A phenylalanine on the first helix of the target, a predicted bacterial transcriptional regulator, lay against both the first and second helices of a 63-residue minibinder.

Target sequence: MNDELAQVFGYESAEDYKRSMAEREELHTKSEKLYGKQPNEWPTITINWDYRPESQRYCFDGLSKSEFDEFYPNGLVLGHMPLKEFDRYLCHFSRRDGDELWKVGSQSKLAKMIVYLSEGKPITPPVIKPVENSEVIFQGGHHRYAVAKAIGLGEIPIYAYRESVDELNRFMNIRWA

Starting binder: MTAEEEIEIIRETLLMGVKDGEYNDESLAKQMAITYRYMLKKYGDNPEAIKRLFEVFEEVANQ

Structure prediction before any mutation:
Amino acid sequence: MNDELAQVFGYESAEDYKRSMAEREELHTKSEKLYGKQPNEWPTITINWDYRPESQRYCFDGLSKSEFDEFYPNGLVLGHMPLKEFDRYLCHFSRRDGDELWKVGSQSKLAKMIVYLSEGKPITPPVIKPVENSEVIFQGGHHRYAVAKAIGLGEIPIYAYRESVDELNRFMNIRWA
Amino acid sequence: MTAEEEIEIIRETLLMGVKDGEYNDESLAKQMAITYRYMLKKYGDNPEAIKRLFEVFEEVANQ
């Protein structure tokens, strides 16, 4: 690797590239050991939720700050709810019940999320949108929610679009910040 | 650094990005285009290197 080729891929230097690739390889190695494992076999997780407004774009994969500001000029509204109560409102596209933990979605993303959270790193809440039949769908954060549910978290923080608050309040008892 | 060495680095970097979910179809195509321009500028008079680069692009696109 040379500095010019590193910069073609958006790294600052060859050294920055080498460090990043080593970190990714370590994450892959750790995450592969977790495939199919039940929560009692996971490393200890205490989720460090990041509620800062400037972090809200991290709720959406591949969204830059400028794209977030353009699409969501009013930002996201933070709420809290008991996880078991919240889970009953998830539509089937967002739900993982019983033995579905490793069968729905990406095993690689779930395993990486387990490793990421076990290292104490901050993460933004999942984002919901109301759908038909008084249910909600995840717009982002499916895997972080799956981990929170699997470890038995009592209360779940959630983000919603400001425009959705009135509709959500018609059928959910969300405690808004 | 040889063309073969740079092509292997390009292959590893693109495959890792695909594996990590960094790309949609558009962003992968953009990265390939930027990478192709780099290789063409540096190795454009080496038809075997350019052929190998497109074999790498095809491999990555078929993930």

Around that residue, Phe9, the binder covered target Leu5, Val8 and Tyr17, while its Asp20 and Glu22 paired with target Arg24. All structures and outcomes here were computed, and none was confirmed by experiment. Each candidate was made by editing the parent, the best binder so far, and its edits were carried forward only if it became the new parent.

## Candidate 1

With tyrosine 23 changed to asparagine, predicted affinity was lower. In the loop between the binder's first two helices, Tyr23 had only grazed target Phe9, and Asn23 found no steady partner. Binder Gln31 also lost hold of target Val8 and Phe9.

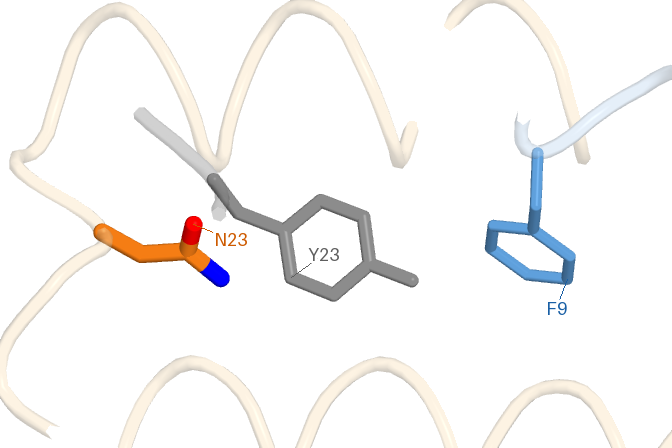
Tyrosine 23 (gray) to asparagine (orange), with target Phe9 (blue). These views use one predicted model apiece and draw its polar contacts as dashes; the text goes by what most predictions agree on, which may be fewer bonds.

## Candidate 2

In modelled binding, the tyrosine 23 to glutamine variant was impaired. Glutamine likewise gave up the light touch on target Phe9 without making a lasting contact of its own.

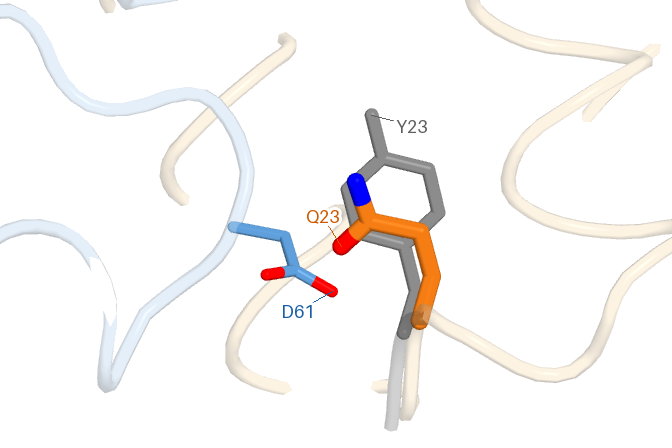
Tyrosine 23 to glutamine near target Asp61, with the parent overlaid on the new pose.

## Candidate 3

Changing threonine 13 to isoleucine, glycine 17 to lysine, glycine 21 to serine and tyrosine 23 to asparagine was predicted to improve binding greatly. The pose shifted. In the first helix, Ile13 still lay against target Phe9 and Tyr17, without threonine's hydrogen bond, while Lys17 reached target Phe9 and the Asp61 backbone. In the loop, Ser21 hydrogen-bonded to target Asp61 and Lys109, Asn23 to the target backbone at Cys59 and Gln139, and the unedited Glu22 to target His143.

Asn23 had been unfavorable alone, so its fit probably depended on the accompanying edits, though none can be credited separately. This candidate became the parent.

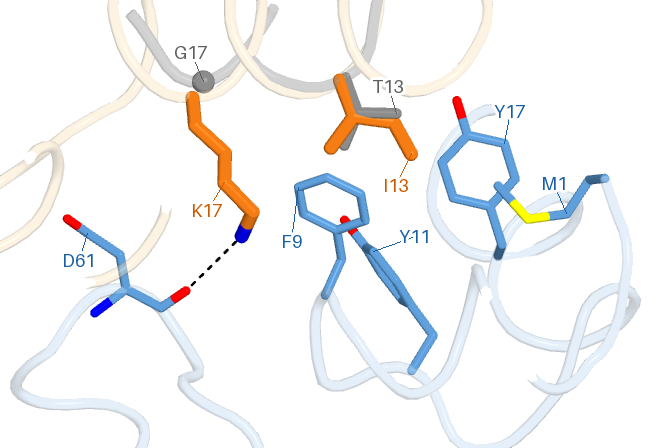
Threonine 13 to isoleucine and glycine 17 to lysine near target Met1, Phe9, Tyr11, Tyr17 and Asp61, with the former parent overlaid.

## Candidate 4

Once lysine 19 was changed to glutamate, computed affinity was higher. This first-helix lysine had held a positive charge close to target Arg24, and glutamate replaced that likely repulsion with a salt bridge. The candidate became the parent.

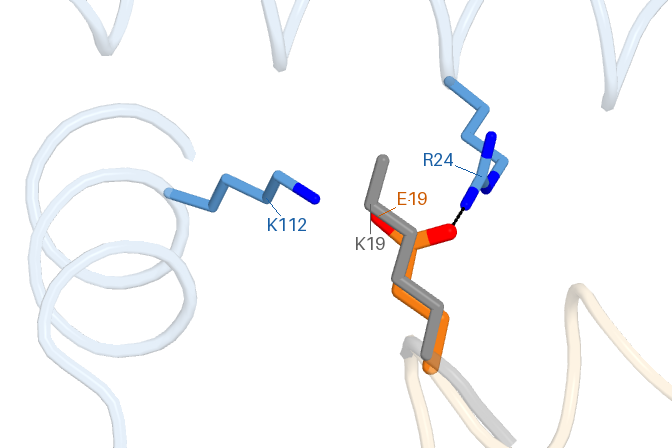
Lysine 19 to glutamate, with target Arg24 and Lys112.

## Candidate 5

For predicted binding, the leucine 14 to glycine variant was impaired. Leucine had rested against target Phe9, which glycine could not reach. Glycine may also have loosened the binder's first helix.

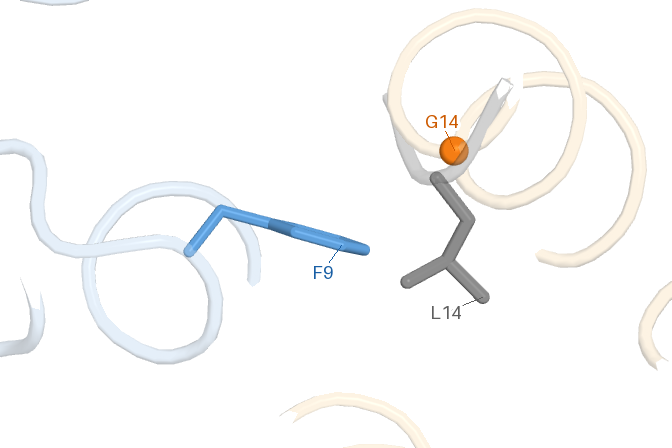
Leucine 14 to glycine, with target Phe9.

## Candidate 6

Changing tyrosine 38 to arginine was expected to compromise binding. From the second helix, the ring had covered target Glu4, Leu5 and Val8. Arginine kept only Val8, suggesting that a broad aromatic face suited this patch better than a flexible charged chain.

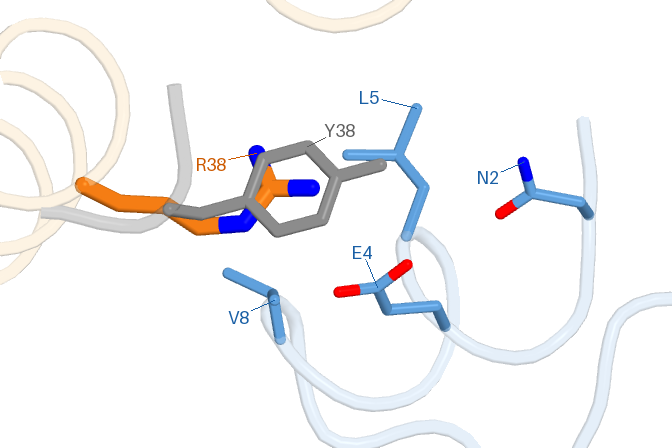
Tyrosine 38 to arginine, with target Asn2, Glu4, Leu5 and Val8.

## Candidate 7

With lysine 30 changed to leucine, predicted affinity rose. This second-helix position lost a hydrogen bond to target Tyr72 but stayed against that ring and Phe71, and added target Leu63. Leucine probably matched the hydrophobic patch better. Binder Glu26 also gained hydrogen bonds to target Tyr72 and Tyr161, and the candidate became the parent.

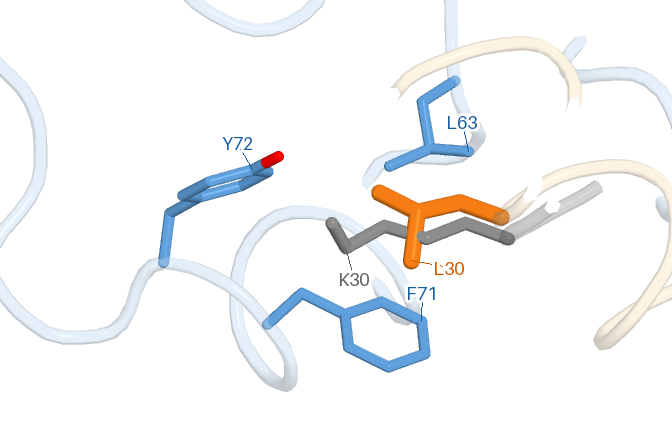
Lysine 30 to leucine, with target Leu63, Phe71 and Tyr72.

## Candidate 8

In computed binding, the lysine 17 to arginine variant was impaired. Arginine kept the bond to the target's Asp61 backbone and added bonds to its Phe9 and Tyr11. However, binder Glu22 and Ser27 lost contacts with target Asp61, which may have outweighed those gains.

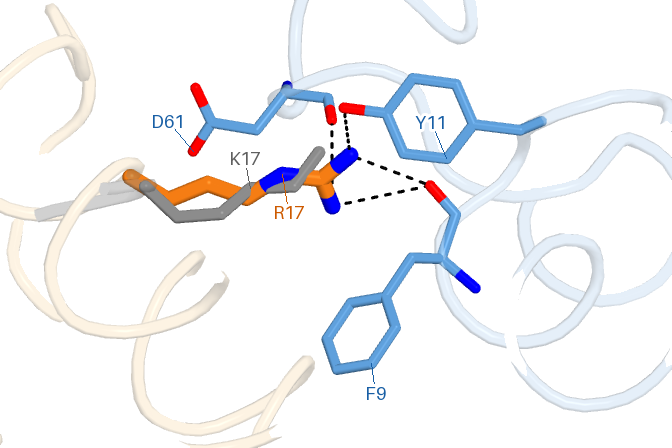
Lysine 17 to arginine, with target Phe9, Tyr11 and Asp61.

## Candidate 9

Changing methionine 16 to arginine, lysine 17 to tyrosine, glutamate 22 to aspartate and asparagine 23 to tyrosine was predicted to compromise binding severely. Both tyrosines leaned on target Asp61, giving up hydrogen bonds to the target backbone, and Arg16 brought like charge near target Arg24. A salt bridge from Asp22 to target Arg144 apparently could not compensate.

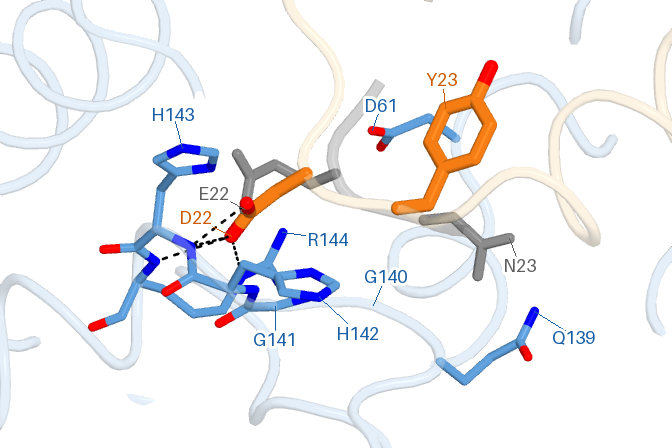
Glutamate 22 to aspartate and asparagine 23 to tyrosine, with target Asp61 and Gln139 through Arg144.

## Candidate 10

With aspartate 20 changed to glutamate, serine 21 to aspartate, glutamate 22 to arginine and glutamate 26 to aspartate, modelled affinity was far lower. Glu20 still paired with target Arg24, but Asp21 lost the bond to target Asp61 and Arg22 had no stable partner. Asp26, perhaps too short, made none of glutamate's hydrogen bonds.

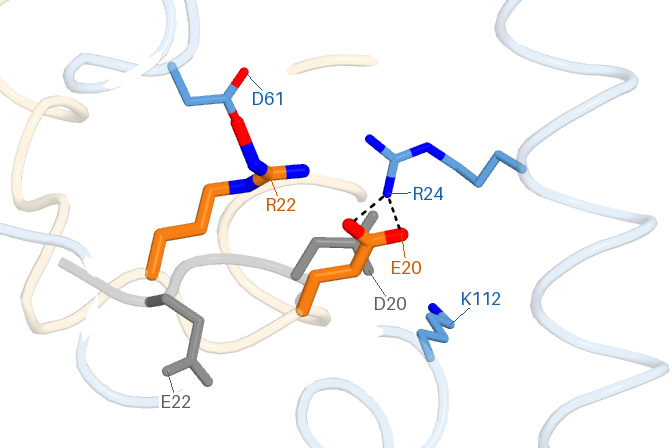
Glutamate 22 to arginine and aspartate 20 to glutamate near target Arg24, Asp61 and Lys112, with the parent overlaid.

## Candidate 11

The variant combining methionine 1 to isoleucine, glutamate 19 to valine, asparagine 23 to serine and leucine 30 to tyrosine was greatly impaired in predicted binding. Val19 could not form the salt bridge to target Arg24, Ser23 bonded to target Asp61 instead of Cys59 and Gln139, and Tyr30 missed target Leu63.

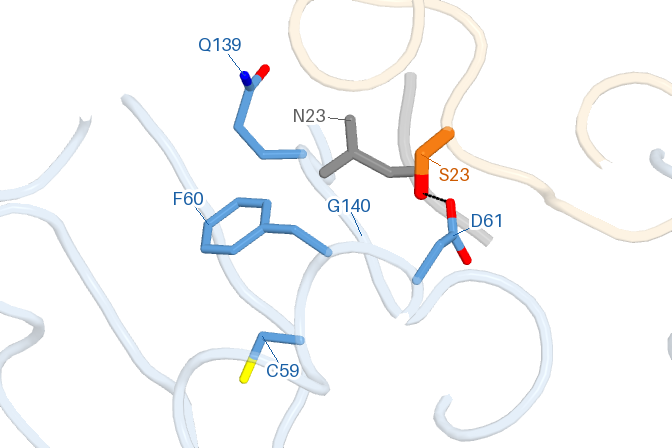
Asparagine 23 to serine, with target Cys59, Phe60, Asp61, Gln139 and Gly140.

## Candidate 12

Changing methionine 16 to arginine, serine 21 to glycine, glutamate 22 to aspartate and leucine 30 to lysine was expected to weaken binding sharply. Positions 21 and 22 lost their bonds to target Asp61, Lys30 lacked the contact with target Leu63, and Arg16 sat near the like-charged target Arg24. Any of these could have contributed.

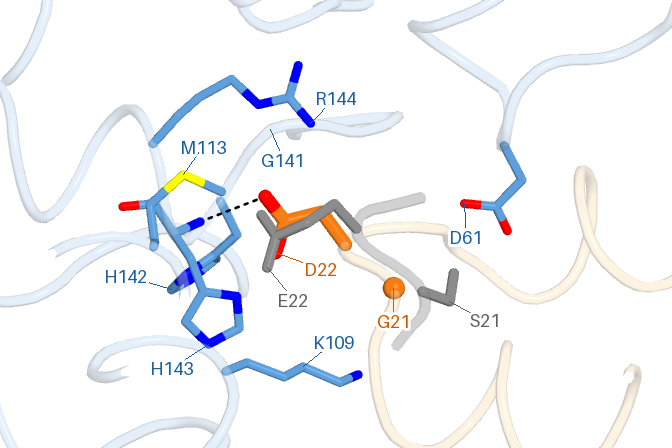
Glutamate 22 to aspartate and serine 21 to glycine, with target Asp61, Lys109, Met113 and Gly141 through Arg144.

## Candidate 13

Once isoleucine 34 was changed to histidine, computed affinity was far lower. From the second helix, isoleucine had nestled against target Leu63, Glu67 and Phe71. Histidine hydrogen-bonded to that glutamate but left both hydrophobic residues, suggesting that nonpolar packing mattered more here. Binder Glu22 also lost hydrogen bonds.

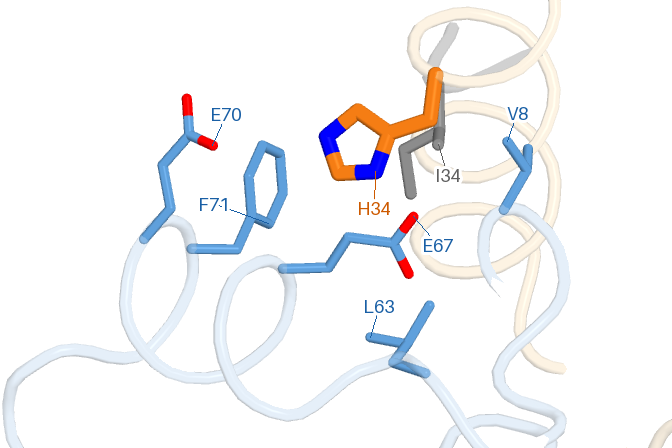
Isoleucine 34 to histidine, with target Val8, Leu63, Glu67, Glu70 and Phe71.

## Candidate 14

The variant with methionine 1 to phenylalanine, lysine 17 to tyrosine, serine 27 to histidine and glutamine 31 to tyrosine was badly impaired in modelled binding. Positions 17 and 27 stopped hydrogen-bonding to target Asp61, although Tyr31 reached its backbone. The larger rings may have displaced the binder's loop, where Glu22 lost its backbone bonds to target Asp61 and Gly141.

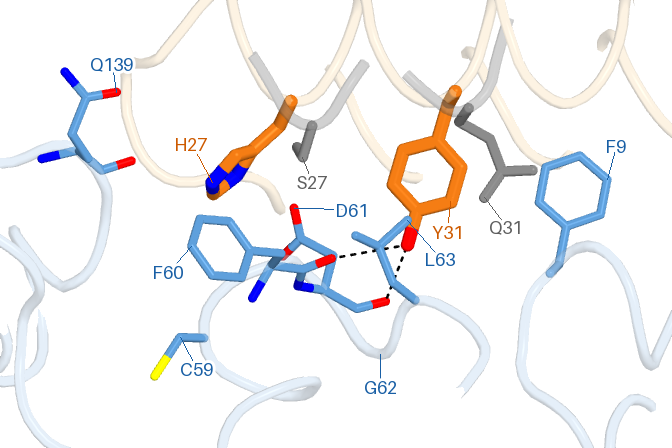
Glutamine 31 to tyrosine and serine 27 to histidine, with target Phe9, Cys59 through Leu63 and Gln139.

## Candidate 15

Changing leucine 14 to phenylalanine, glutamate 22 to arginine, glutamate 26 to lysine and serine 27 to proline was predicted to compromise binding heavily. Phe14 still met target Phe9, but both charge reversals removed the glutamates' hydrogen bonds, and Pro27 lost touch with target Phe60 and Asp61.

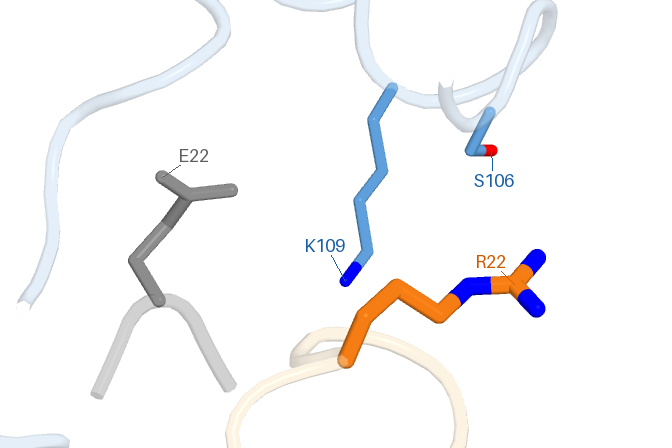
Glutamate 22 to arginine near target Ser106 and Lys109, with the parent overlaid.

## Candidate 16

With asparagine 23 changed to lysine, expected affinity was far lower. The short amide had bridged the target backbone at Cys59 and Gln139 while resting on target Phe60. Lysine merely brushed target Lys109, probably lacking the size and bonding geometry for that niche.

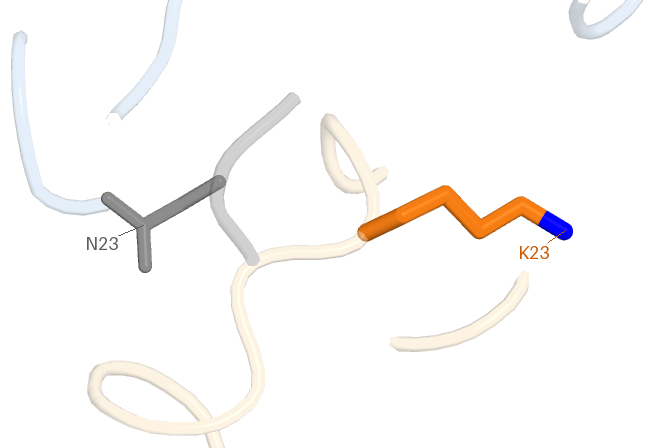
Asparagine 23 to lysine, with the parent overlaid and no target residue close enough to draw.

## Candidate 17

The variant carrying asparagine 23 to glutamate, serine 27 to leucine, glutamine 31 to isoleucine and isoleucine 34 to methionine was greatly impaired in computed binding. Glu23 made no lasting contact, Leu27 and Ile31 retained packing but had no polar groups for hydrogen bonds, and Met34 missed target Leu63.

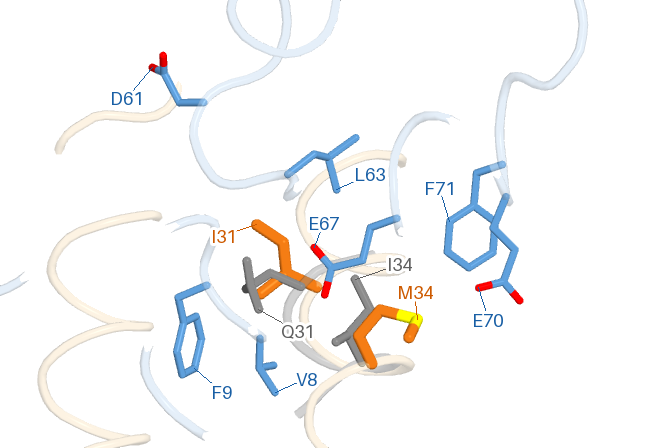
Isoleucine 34 to methionine and glutamine 31 to isoleucine, with target Val8, Phe9, Asp61, Leu63, Glu67, Glu70 and Phe71.

## Candidate 18

Changing glutamate 22 to aspartate, leucine 30 to lysine, glutamine 31 to arginine and methionine 32 to glutamine was expected to compromise binding. Asp22 gained target Arg144 but lost Asp61, whose backbone Arg31 now reached, and position 32 stayed off the interface. Lys30 gave up target Leu63 and binder Glu26 lost target Tyr72 and Tyr161, plausibly undoing the gain of candidate 7.

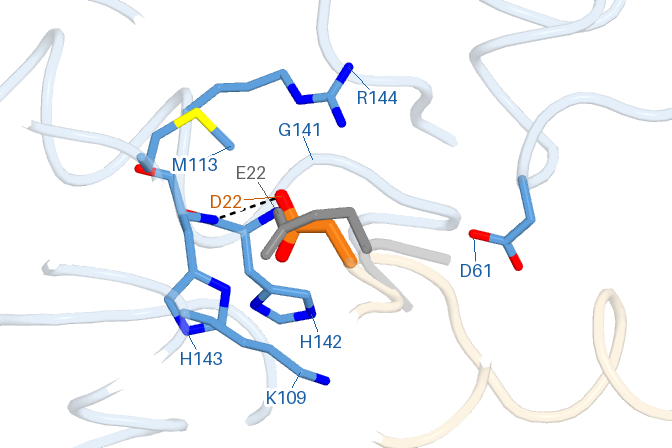
Glutamate 22 to aspartate, with target Asp61, Lys109, Met113 and Gly141 through Arg144.

## Candidate 19

Once serine 21 was changed to tyrosine, predicted affinity was lower. The ring lay against target Asp61 without serine's hydrogen bond. Its bulk may have disturbed the loop, since binder Glu22, Asn23 and Asn24 each lost bonding to the target backbone.

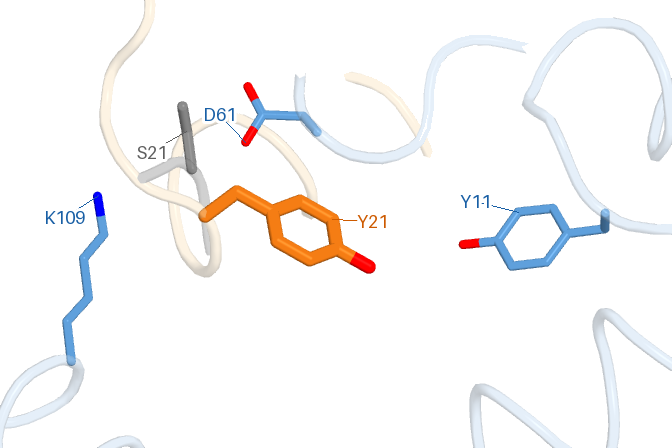
Serine 21 to tyrosine, with target Tyr11, Asp61 and Lys109.

## The resulting design

Candidate 7 was the best overall, with a confidently modelled interface and far better predicted binding than the start. It carried threonine 13 to isoleucine, glycine 17 to lysine, lysine 19 to glutamate, glycine 21 to serine, tyrosine 23 to asparagine and lysine 30 to leucine.

Final binder: MTAEEEIEIIREILLMKVEDSENNDESLALQMAITYRYMLKKYGDNPEAIKRLFEVFEEVANQ

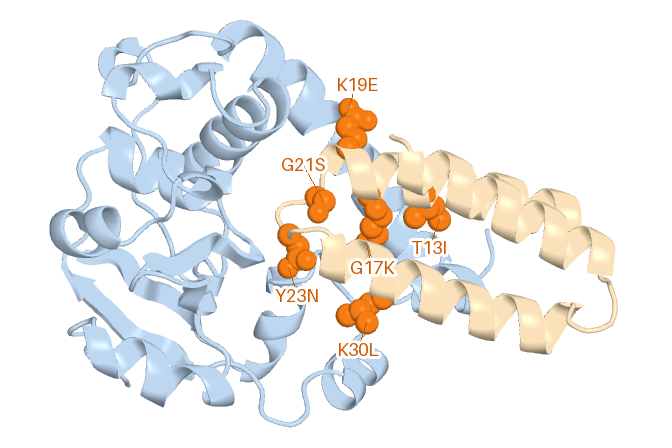
The whole final complex, with the target pale blue, the binder pale orange and side chains that differ from the start as orange spheres.

## What this target wanted

The predictions favored two helices with hydrophobic faces flanking a polar loop. Binder Ile10, Ile13 and Leu14 gathered around target Phe9, with aromatic Tyr38 over target Leu5 and Val8. Aliphatic Leu30 and Ile34 covered target Leu63 and Phe71. Facing target Arg24, an acid at position 19 was preferred to a base.

Around the loop, the predictions favored closely fitted hydrogen bonding: Lys17 and small serines at 21 and 27 for target Asp61, Glu22 for target Gly141 and His143, Asn23 for target Cys59 and Gln139, and Glu26 for target Tyr72 and Tyr161. Asn23 was favored only in the shifted pose, and positions 13, 22, 26 and 27 were never edited alone, so their preferences were less certain.

The predictions argued against glycine at 14, arginine at 17, bulky or long side chains at 21 and 23, charged or polar replacements at 30, 34 and 38 and, more tentatively, positive charge at 16, 22 and 26.